A lone arginine stood out among the aspartates and glutamates at this site on a bacterial TPM domain-containing protein. The site was mostly helical, with a valine and a pair of isoleucines providing some hydrophobic surface.

The target sequence was: MKFSGLLLKESLKDESVLDSVKITKTEIWNNVKNAVENQPKNWTAIFFEFEGTEDEADIKAEIMSRALRGLWYLNFSGNEKIYVVFPDNKFYKYQKGDKEKRQEAIDYGLTIGIPQDQLDWGE

The starting design, an 88-residue minibinder, was: VTPEEMLEIVKEELEKEFAKLEGIEDPKELSRAFLRILYDTAFDIVSRFRKEMKENGEDPEEFMKEFNEKWDKEKEKIKKEFKERYLN

Structure prediction before any mutation:
Amino acid sequence: MKFSGLLLKESLKDESVLDSVKITKTEIWNNVKNAVENQPKNWTAIFFEFEGTEDEADIKAEIMSRALRGLWYLNFSGNEKIYVVFPDNKFYKYQKGDKEKRQEAIDYGLTIGIPQDQLDWGE
Amino acid sequence: VTPEEMLEIVKEELEKEFAKLEGIEDPKELSRAFLRILYDTAFDIVSRFRKEMKENGEDPEEFMKEFNEKWDKEKEKIKKEFKERYLN
Repeated sequence: MKFSGLLLKESLKDESVLDSVKITKTEIWNNVKNAVENQPKNWTAIFFEFEGTEDEADIKAEIMSRALRGLWYLNFSGNEKIYVVFPDNKFYKYQKGDKEKRQEAIDYGLTIGIPQDQLDWGE
Repeated sequence: VTPEEMLEIVKEELEKEFAKLEGIEDPKELSRAFLRILYDTAFDIVSRFRKEMKENGEDPEEFMKEFNEKWDKEKEKIKKEFKERYLN
């Protein structure tokens, strides 16, 4: 199963996590309007893919969670499930279209200080 | 350290860590424990090595490209061998 996702290079305290994914596109986002004081205003968006089972994706989410700085998140999805990964061993995995689980992930992101307008992943 | 030597370090550490699989009887638990060991061990070694290279003022990128090519092949071989033992 192929998983695809998005992370910001500036979100990583350990870039070694990138060694295990295929980077498909890199974009520079300049003057990010909703960046907060502890975030740079220019972000490097890394679009990535990896292949694996759902168990392997769960483990990837755990490793990525350990590699994230505070106030950041990343997301990736497979065929039917979305992963939203937060720092400090926290991630949400839910079925695409599950509005309740999506809101739970948003609420969590708000509690750790992520602005609501950054919590805008697809699905 | 060369990319080949780093691969051998990863493989040696994996052999030690795979001893932790002894006594796990549930196939689903065994598979998850195997995958966790496989990915955690490699990640931890790579992370330490990248930090050491940066502390020494070295650019890791060509080294890591060669290592990752070797590790991707070896990782798939290890997974295949585990699957064969698990199914047998």

Nothing was measured in the lab; the structures and all effects on binding were computed. The binder lay against the target mainly through its second helix, with some help from its third. Each mutant was compared with the parent sequence, meaning the best design up to that point.

The first mutant, p.Leu35His, replaced a leucine in the second helix that rested against the target's Glu56. It was predicted to grip more loosely than the parent sequence. Histidine still touched Glu56, while the binder's Asn68 stopped packing against the target's Asp19. A polar ring may have fitted less well than leucine, though the contacts hardly settled that.

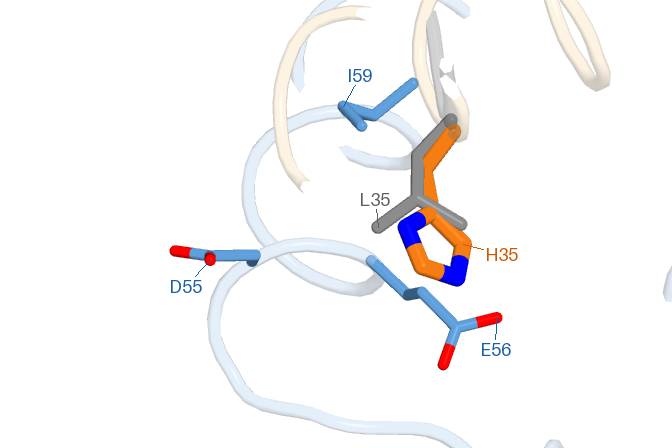
The p.Leu35His edit near target Asp55, Glu56 and Ile59, with the old side chain gray, the new one orange and the target's residues blue. Dashes in these pictures mark polar contacts in a single prediction; a bond that most other predictions lack is treated as absent in the text.

In p.Arg36Tyr/p.Lys79Tyr, tyrosines replaced an arginine paired with the target's Glu62 and a third-helix lysine paired with its Glu56. The modelled bond with the target was much weaker, and the binder could not be placed reliably. Removing positive charge opposite an acidic surface was a plausible cause, but the edits could not be separated.

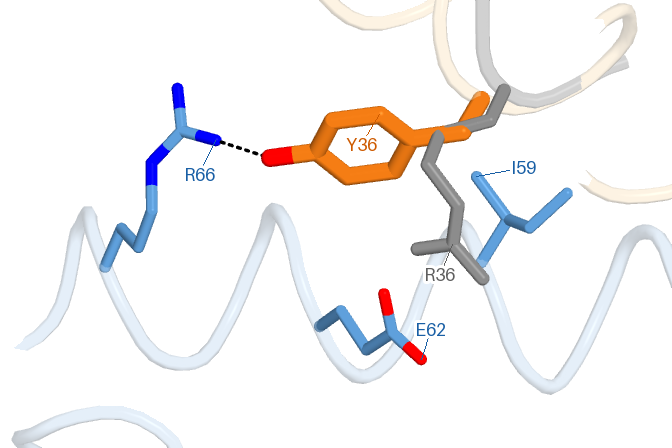
The p.Arg36Tyr edit with target Ile59, Glu62 and Arg66.

Next came p.Asp40Trp/p.Asp72Glu. The binder's Asp40 formed a salt bridge with Arg66, the site's lone arginine, while Asp72, in the third helix, had no lasting target contact. The predicted effect on binding was favorable, and both edits entered the parent sequence. Trp40 lay against the target's Glu62, Ile63 and Arg66 and hydrogen-bonded to Glu62; Glu72 stayed clear. An indole offers both a broad face and an NH donor, making it the likelier contributor, although it was not tested alone.

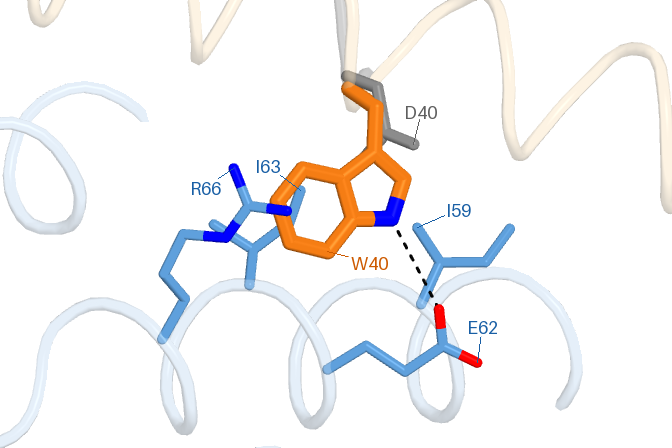
The p.Asp40Trp edit with target Ile59, Glu62, Ile63 and Arg66.

The edit p.Trp40Val exchanged that indole, spread across the target's Glu62, Ile63 and Arg66, for a short branched side chain. The binder was expected to hold on far more loosely. Valine reached only Ile63 and could offer no side-chain hydrogen bond. Hydrophobicity alone apparently did not suffice here without tryptophan's reach or its donor.

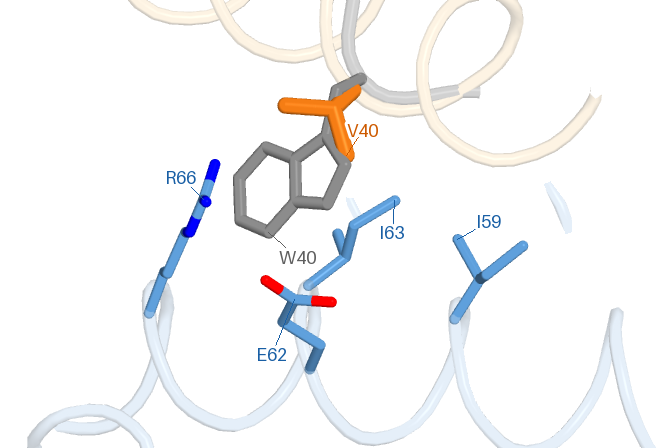
The p.Trp40Val edit with target Ile59, Glu62, Ile63 and Arg66.

Further along the second helix, p.Phe43Asn/p.Ser47His changed a phenylalanine nestled among the target's Asp14, Ser16, Val17 and Ile63, and a serine hydrogen-bonded to Asp14. The computed association was much weaker. Asn43 retained only Ile63, whereas His47 kept the hydrogen bond and also leaned on Asp14. Lost packing at position 43 was the visible change, but the histidine could have shared the cost.

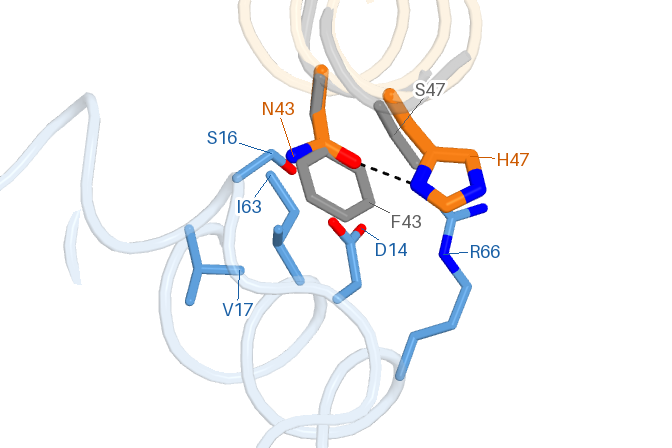
The p.Phe43Asn/p.Ser47His edits with target Asp14, Ser16, Val17, Ile63 and Arg66.

With p.Leu35Met/p.Phe43Met, methionines replaced the leucine on the target's Glu56 and the phenylalanine between its Asp14, Ser16, Val17 and Ile63. The prediction was strongly unfavorable. Met35 still met Glu56, but Met43 missed Asp14, and the binder's Trp40 lost its hydrogen bond to the target's Glu62. A flexible chain may have been a poor substitute for a flat ring, though either edit could have contributed.

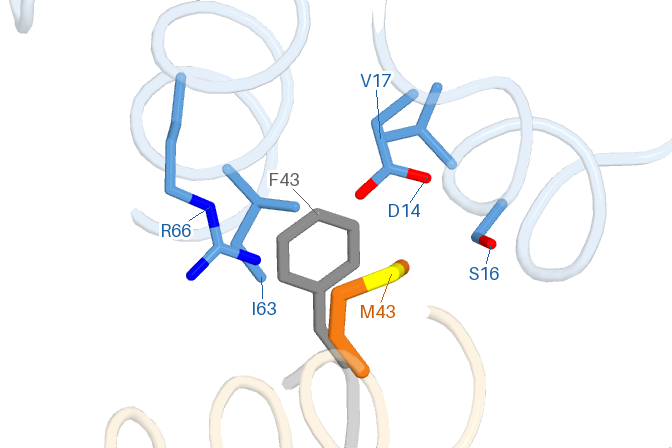
The p.Phe43Met edit with target Asp14, Ser16, Val17, Ile63 and Arg66.

On its own, p.Phe43Trp enlarged the ring that touched the target's Asp14, Ser16, Val17 and Ile63. The predicted grip was far looser than that of the parent sequence. Tryptophan kept its neighbors Asp14, Val17 and Ile63, hydrogen-bonded to Ser16 and reached Arg66, but the binder's Asp44 lost its salt bridge to that arginine. Despite the added contacts, the larger ring probably fitted the space poorly.

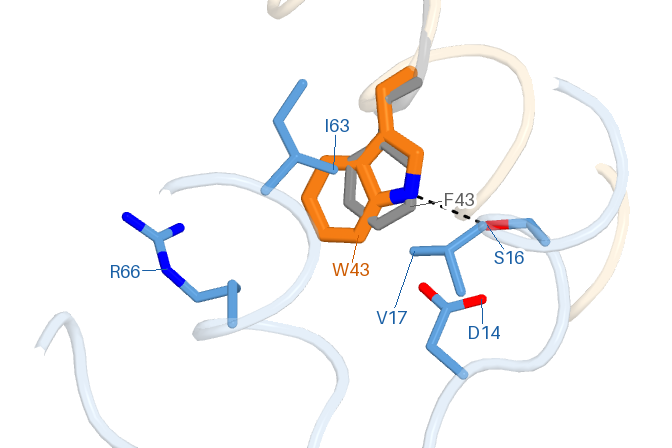
The p.Phe43Trp edit with target Asp14, Ser16, Val17, Ile63 and Arg66.

The mutant p.Phe43Gly/p.Val46His removed the same ring and replaced a valine that only grazed the target's Ser16 and Asp19. The modelled bond was weaker. Gly43 merely brushed Ser16, His46 remained marginal, and the binder's Trp40 lost its hydrogen bond. Elsewhere, binder Asn68 gained a hydrogen bond to the backbone of target Asp19, and binder Glu61 approached the like-charged target Glu15. Lost packing probably hurt, but the contacts did not explain why this cost less than the earlier changes to Phe43.

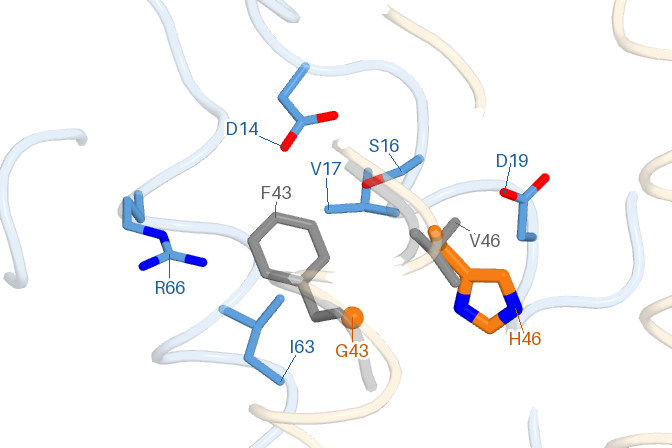
The p.Phe43Gly/p.Val46His edits with target Asp14, Ser16, Val17, Asp19, Ile63 and Arg66.

In p.Arg32Tyr/p.Tyr39His/p.Asp44Asn, the binder's Arg32 had been paired with the target's Asp55 and its Asp44 with the target's Arg66, while its Tyr39 hydrogen-bonded to Glu56 and lay on Glu56 and Ile59. The computed effect was very unfavorable, and no dependable binding position emerged. Neutralizing both salt-bridging residues might have been responsible, but no single edit could be blamed.

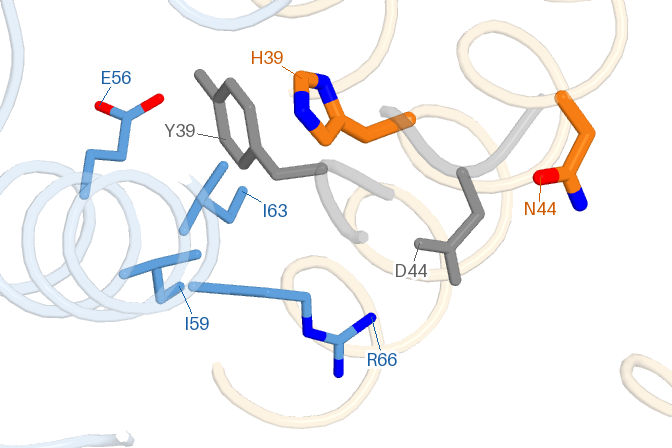
The p.Tyr39His/p.Asp44Asn edits, with the mutant laid onto the earlier design's pose, beside target Glu56, Ile59, Ile63 and Arg66.

The pair p.Pro27Lys/p.Arg36Lys changed a second-helix proline with no persistent target contact and the arginine that bridged to the target's Glu62. The binder was predicted to grip about as tightly as before, and the parent sequence was kept. Lys27 stayed off the target, while Lys36 preserved the salt bridge and also touched Ile59, suggesting that either positive side chain could serve. The binder's Trp40 lost its hydrogen bond, so that bond did not seem indispensable.

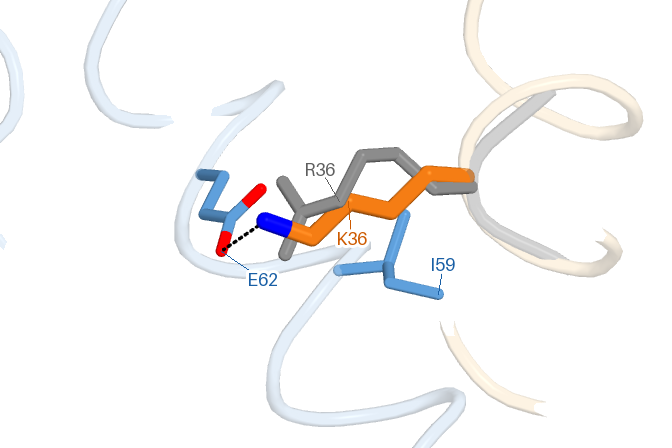
The p.Arg36Lys edit with target Ile59 and Glu62.

The edit p.Ala42His fell on a second-helix alanine that made no regular contact with the target. The modelled bond was stronger, and this mutant became the parent sequence. His42 did not engage the target either, and the salt bridge from binder Asp44 to target Arg66 disappeared. The contacts left the gain unexplained; an indirect effect on the binder's own helices was one possibility.

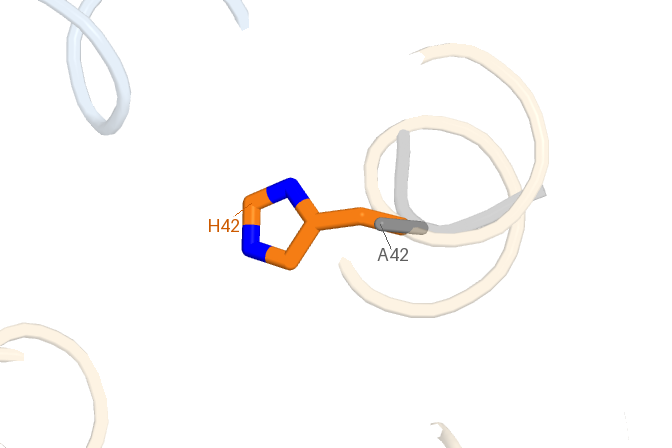
The p.Ala42His edit, with no target residue close enough to be drawn.

In p.Phe43Leu/p.Val46Ala, smaller hydrophobic residues replaced the ring on the target's Asp14, Ser16, Val17 and Ile63 and the valine skirting its Ser16 and Asp19. The predicted effect was strongly unfavorable. Leu43 missed Asp14, as methionine had, and Ala46 remained peripheral. Salt bridges appeared from binder Arg32 to target Asp58 and from binder Asp44 to target Arg66, but apparently could not offset what was probably a poorer fit at position 43.

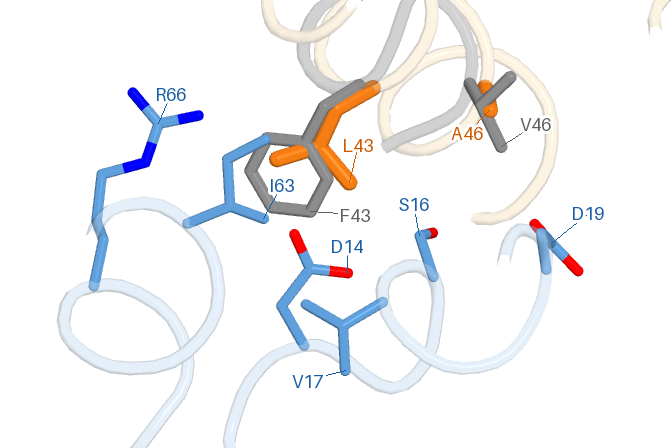
The p.Phe43Leu/p.Val46Ala edits with target Asp14, Ser16, Val17, Asp19, Ile63 and Arg66.

Near the end of the third helix, p.Arg85Lys replaced an arginine that had no settled partner on the target. The expected grip was about the same, and the edit was not carried forward. Lysine also stayed out of contact, and keeping the charge at such a position presumably changed little.

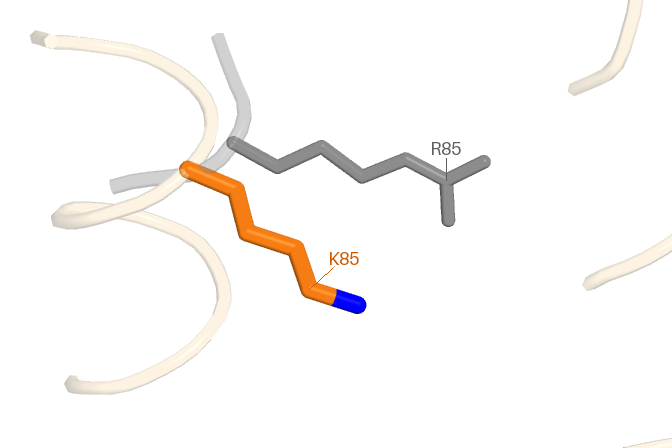
The p.Arg85Lys edit, with no target residue near enough to be shown.

The mutant p.Leu35Asn/p.Ser47Asp altered the leucine against the target's Glu56 and the serine hydrogen-bonded to its Asp14. The computed bond was far weaker. Asn35 only skimmed Glu56 and Ile59. Asp47 hydrogen-bonded to the target's Ser16 but pressed its negative charge against Asp14, which gained a salt bridge from the binder's Lys51. Repulsion and lost packing were both plausible causes.

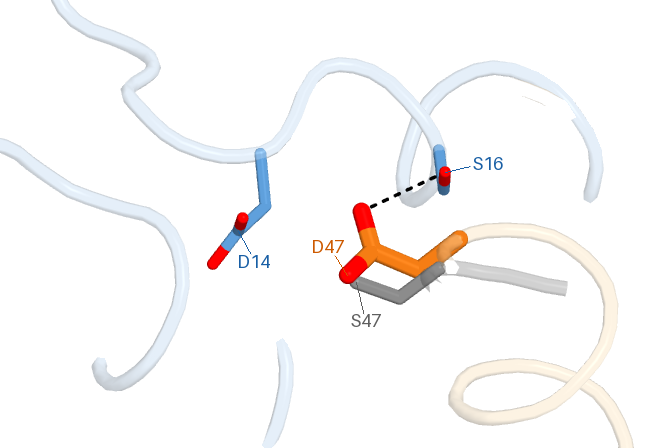
The p.Ser47Asp edit with target Asp14 and Ser16.

The single edit p.Val46Ser put a hydroxyl where valine lightly touched the target's Ser16 and Asp19. The prediction was roughly neutral, leaving the parent sequence unchanged. Serine was just as peripheral, which probably explained the tolerance. The binder's Phe43 gained contact with the target's Arg66, while binder Glu61 drew near the similarly charged target Glu15.

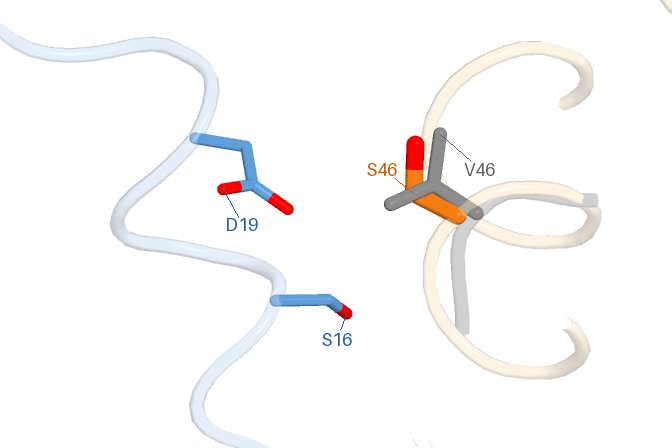
The p.Val46Ser edit with target Ser16 and Asp19.

With p.Leu35Glu, an acid replaced the leucine resting on the target's Glu56. The binder was predicted to hold the target more loosely. Glu35 still lay against Glu56, but brought its charge close to both that residue and Asp55. Repulsion likely contributed, although histidine had also lost ground here, suggesting a broader preference for a nonpolar side chain.

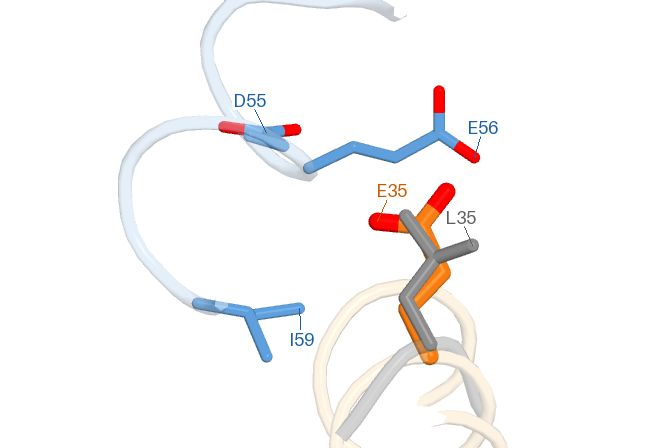
The p.Leu35Glu edit with target Asp55, Glu56 and Ile59.

In p.Tyr39His/p.Val46Ser/p.Arg48Glu, the tyrosine had hydrogen-bonded to the target's Glu56 and packed against Glu56 and Ile59, the valine had sat at the rim, and the second-helix arginine had lacked a stable target contact. The modelled bond was stronger, and all three edits joined the parent sequence. His39 reproduced tyrosine's contacts, Ser46 stayed marginal and Glu48 stayed clear. Binder Phe43 picked up target Arg66, and binder Asn68 lost its hydrogen bond to target Asp19. Since p.Val46Ser alone had been neutral, the gain probably involved one or both of the other edits, though the contacts did not show how.

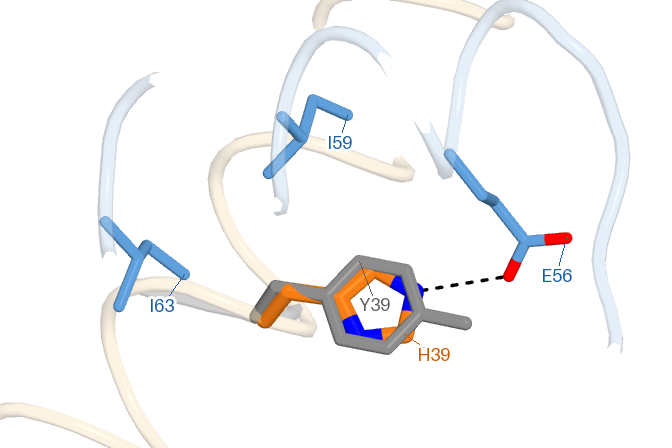
The p.Tyr39His edit with target Glu56, Ile59 and Ile63.

The mutant p.Phe43Glu/p.Ser47Asp/p.Arg50Ser changed the ring that now reached from the target's Asp14 to its Arg66, the serine bonded to Asp14, and an arginine that lay on Ser16 and paired with Asp19. The predicted effect was severely unfavorable, with no trustworthy placement of the binder. Adding acids and removing a positive charge opposite the target's aspartates probably compounded the loss of the ring.

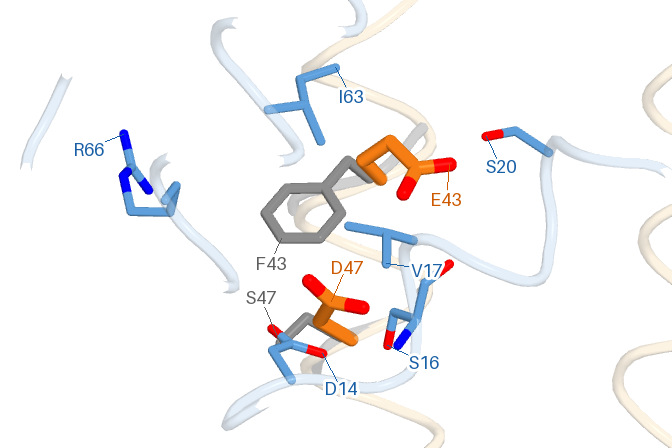
The p.Phe43Glu/p.Ser47Asp edits, with the mutant laid onto the earlier design's pose, beside target Asp14, Ser16, Val17, Ser20, Ile63 and Arg66.

In p.Ser47His/p.Arg50Tyr, rings replaced the serine bonded to the target's Asp14 and the arginine touching its Ser16 and bridging to its Asp19. The expected grip was far looser. His47 hydrogen-bonded to and packed against Asp14, and Tyr50 rested on the target's Glu15 and Ser16, but the salt bridge was gone and the binder's Phe43 lost contact with Ser16. The missing charge, crowding by the rings, or both could have been responsible.

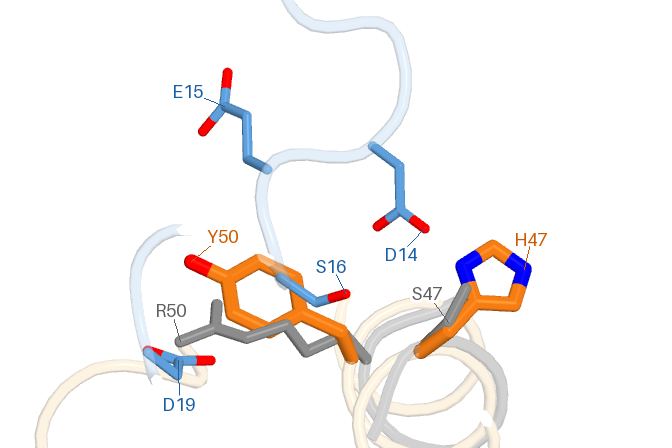
The p.Ser47His/p.Arg50Tyr edits with target Asp14, Glu15, Ser16 and Asp19.

The best design overall therefore carried p.Tyr39His/p.Asp40Trp/p.Ala42His/p.Val46Ser/p.Arg48Glu/p.Asp72Glu. It was predicted to bind far better than the starting design, and its interface was modelled with confidence.

Its sequence was: VTPEEMLEIVKEELEKEFAKLEGIEDPKELSRAFLRILHWTHFDISSEFRKEMKENGEDPEEFMKEFNEKWEKEKEKIKKEFKERYLN

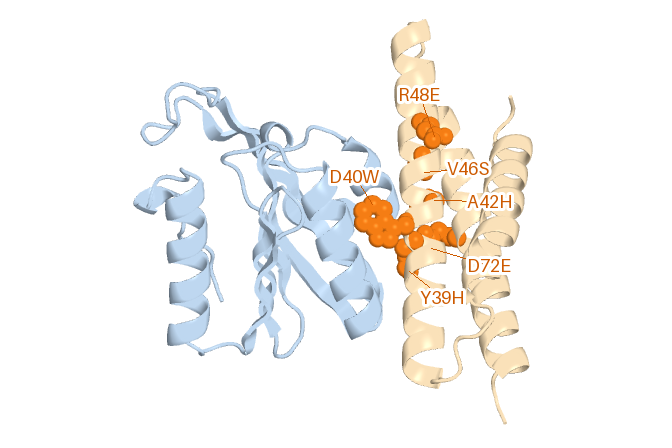
The whole final complex, with the target pale blue, the binder pale orange and the side chains that differ from the start as orange spheres.

The predictions favored an aromatic center on the binder's second helix: Trp40 across the target's Glu62, Ile63 and Arg66, and Phe43 among its Asp14, Ser16, Val17, Ile63 and Arg66. Every mutant that replaced Phe43 was predicted to bind less well, though only tryptophan was tried there alone. Beside these, the predictions favored leucine at binder position 35 against the target's Glu56, a hydrogen-bonding ring such as histidine at 39 over Glu56 and Ile59, and serine at 47 facing Asp14.

Around that center, the favored designs met the target's acids with positive charges: binder Arg32 at Asp55, arginine or lysine at position 36 at Glu62, Arg50 at Asp19 and Lys79 at Glu56, although these were only ever removed alongside other edits. The salt bridge from binder Asp44 to target Arg66 appeared dispensable, and His42 helped the prediction without a direct contact. The changes to avoid, on these predictions, were shrinking Trp40, resizing Phe43, stripping the positive charges, and placing acids at binder positions 35 or 47, opposite the target's own.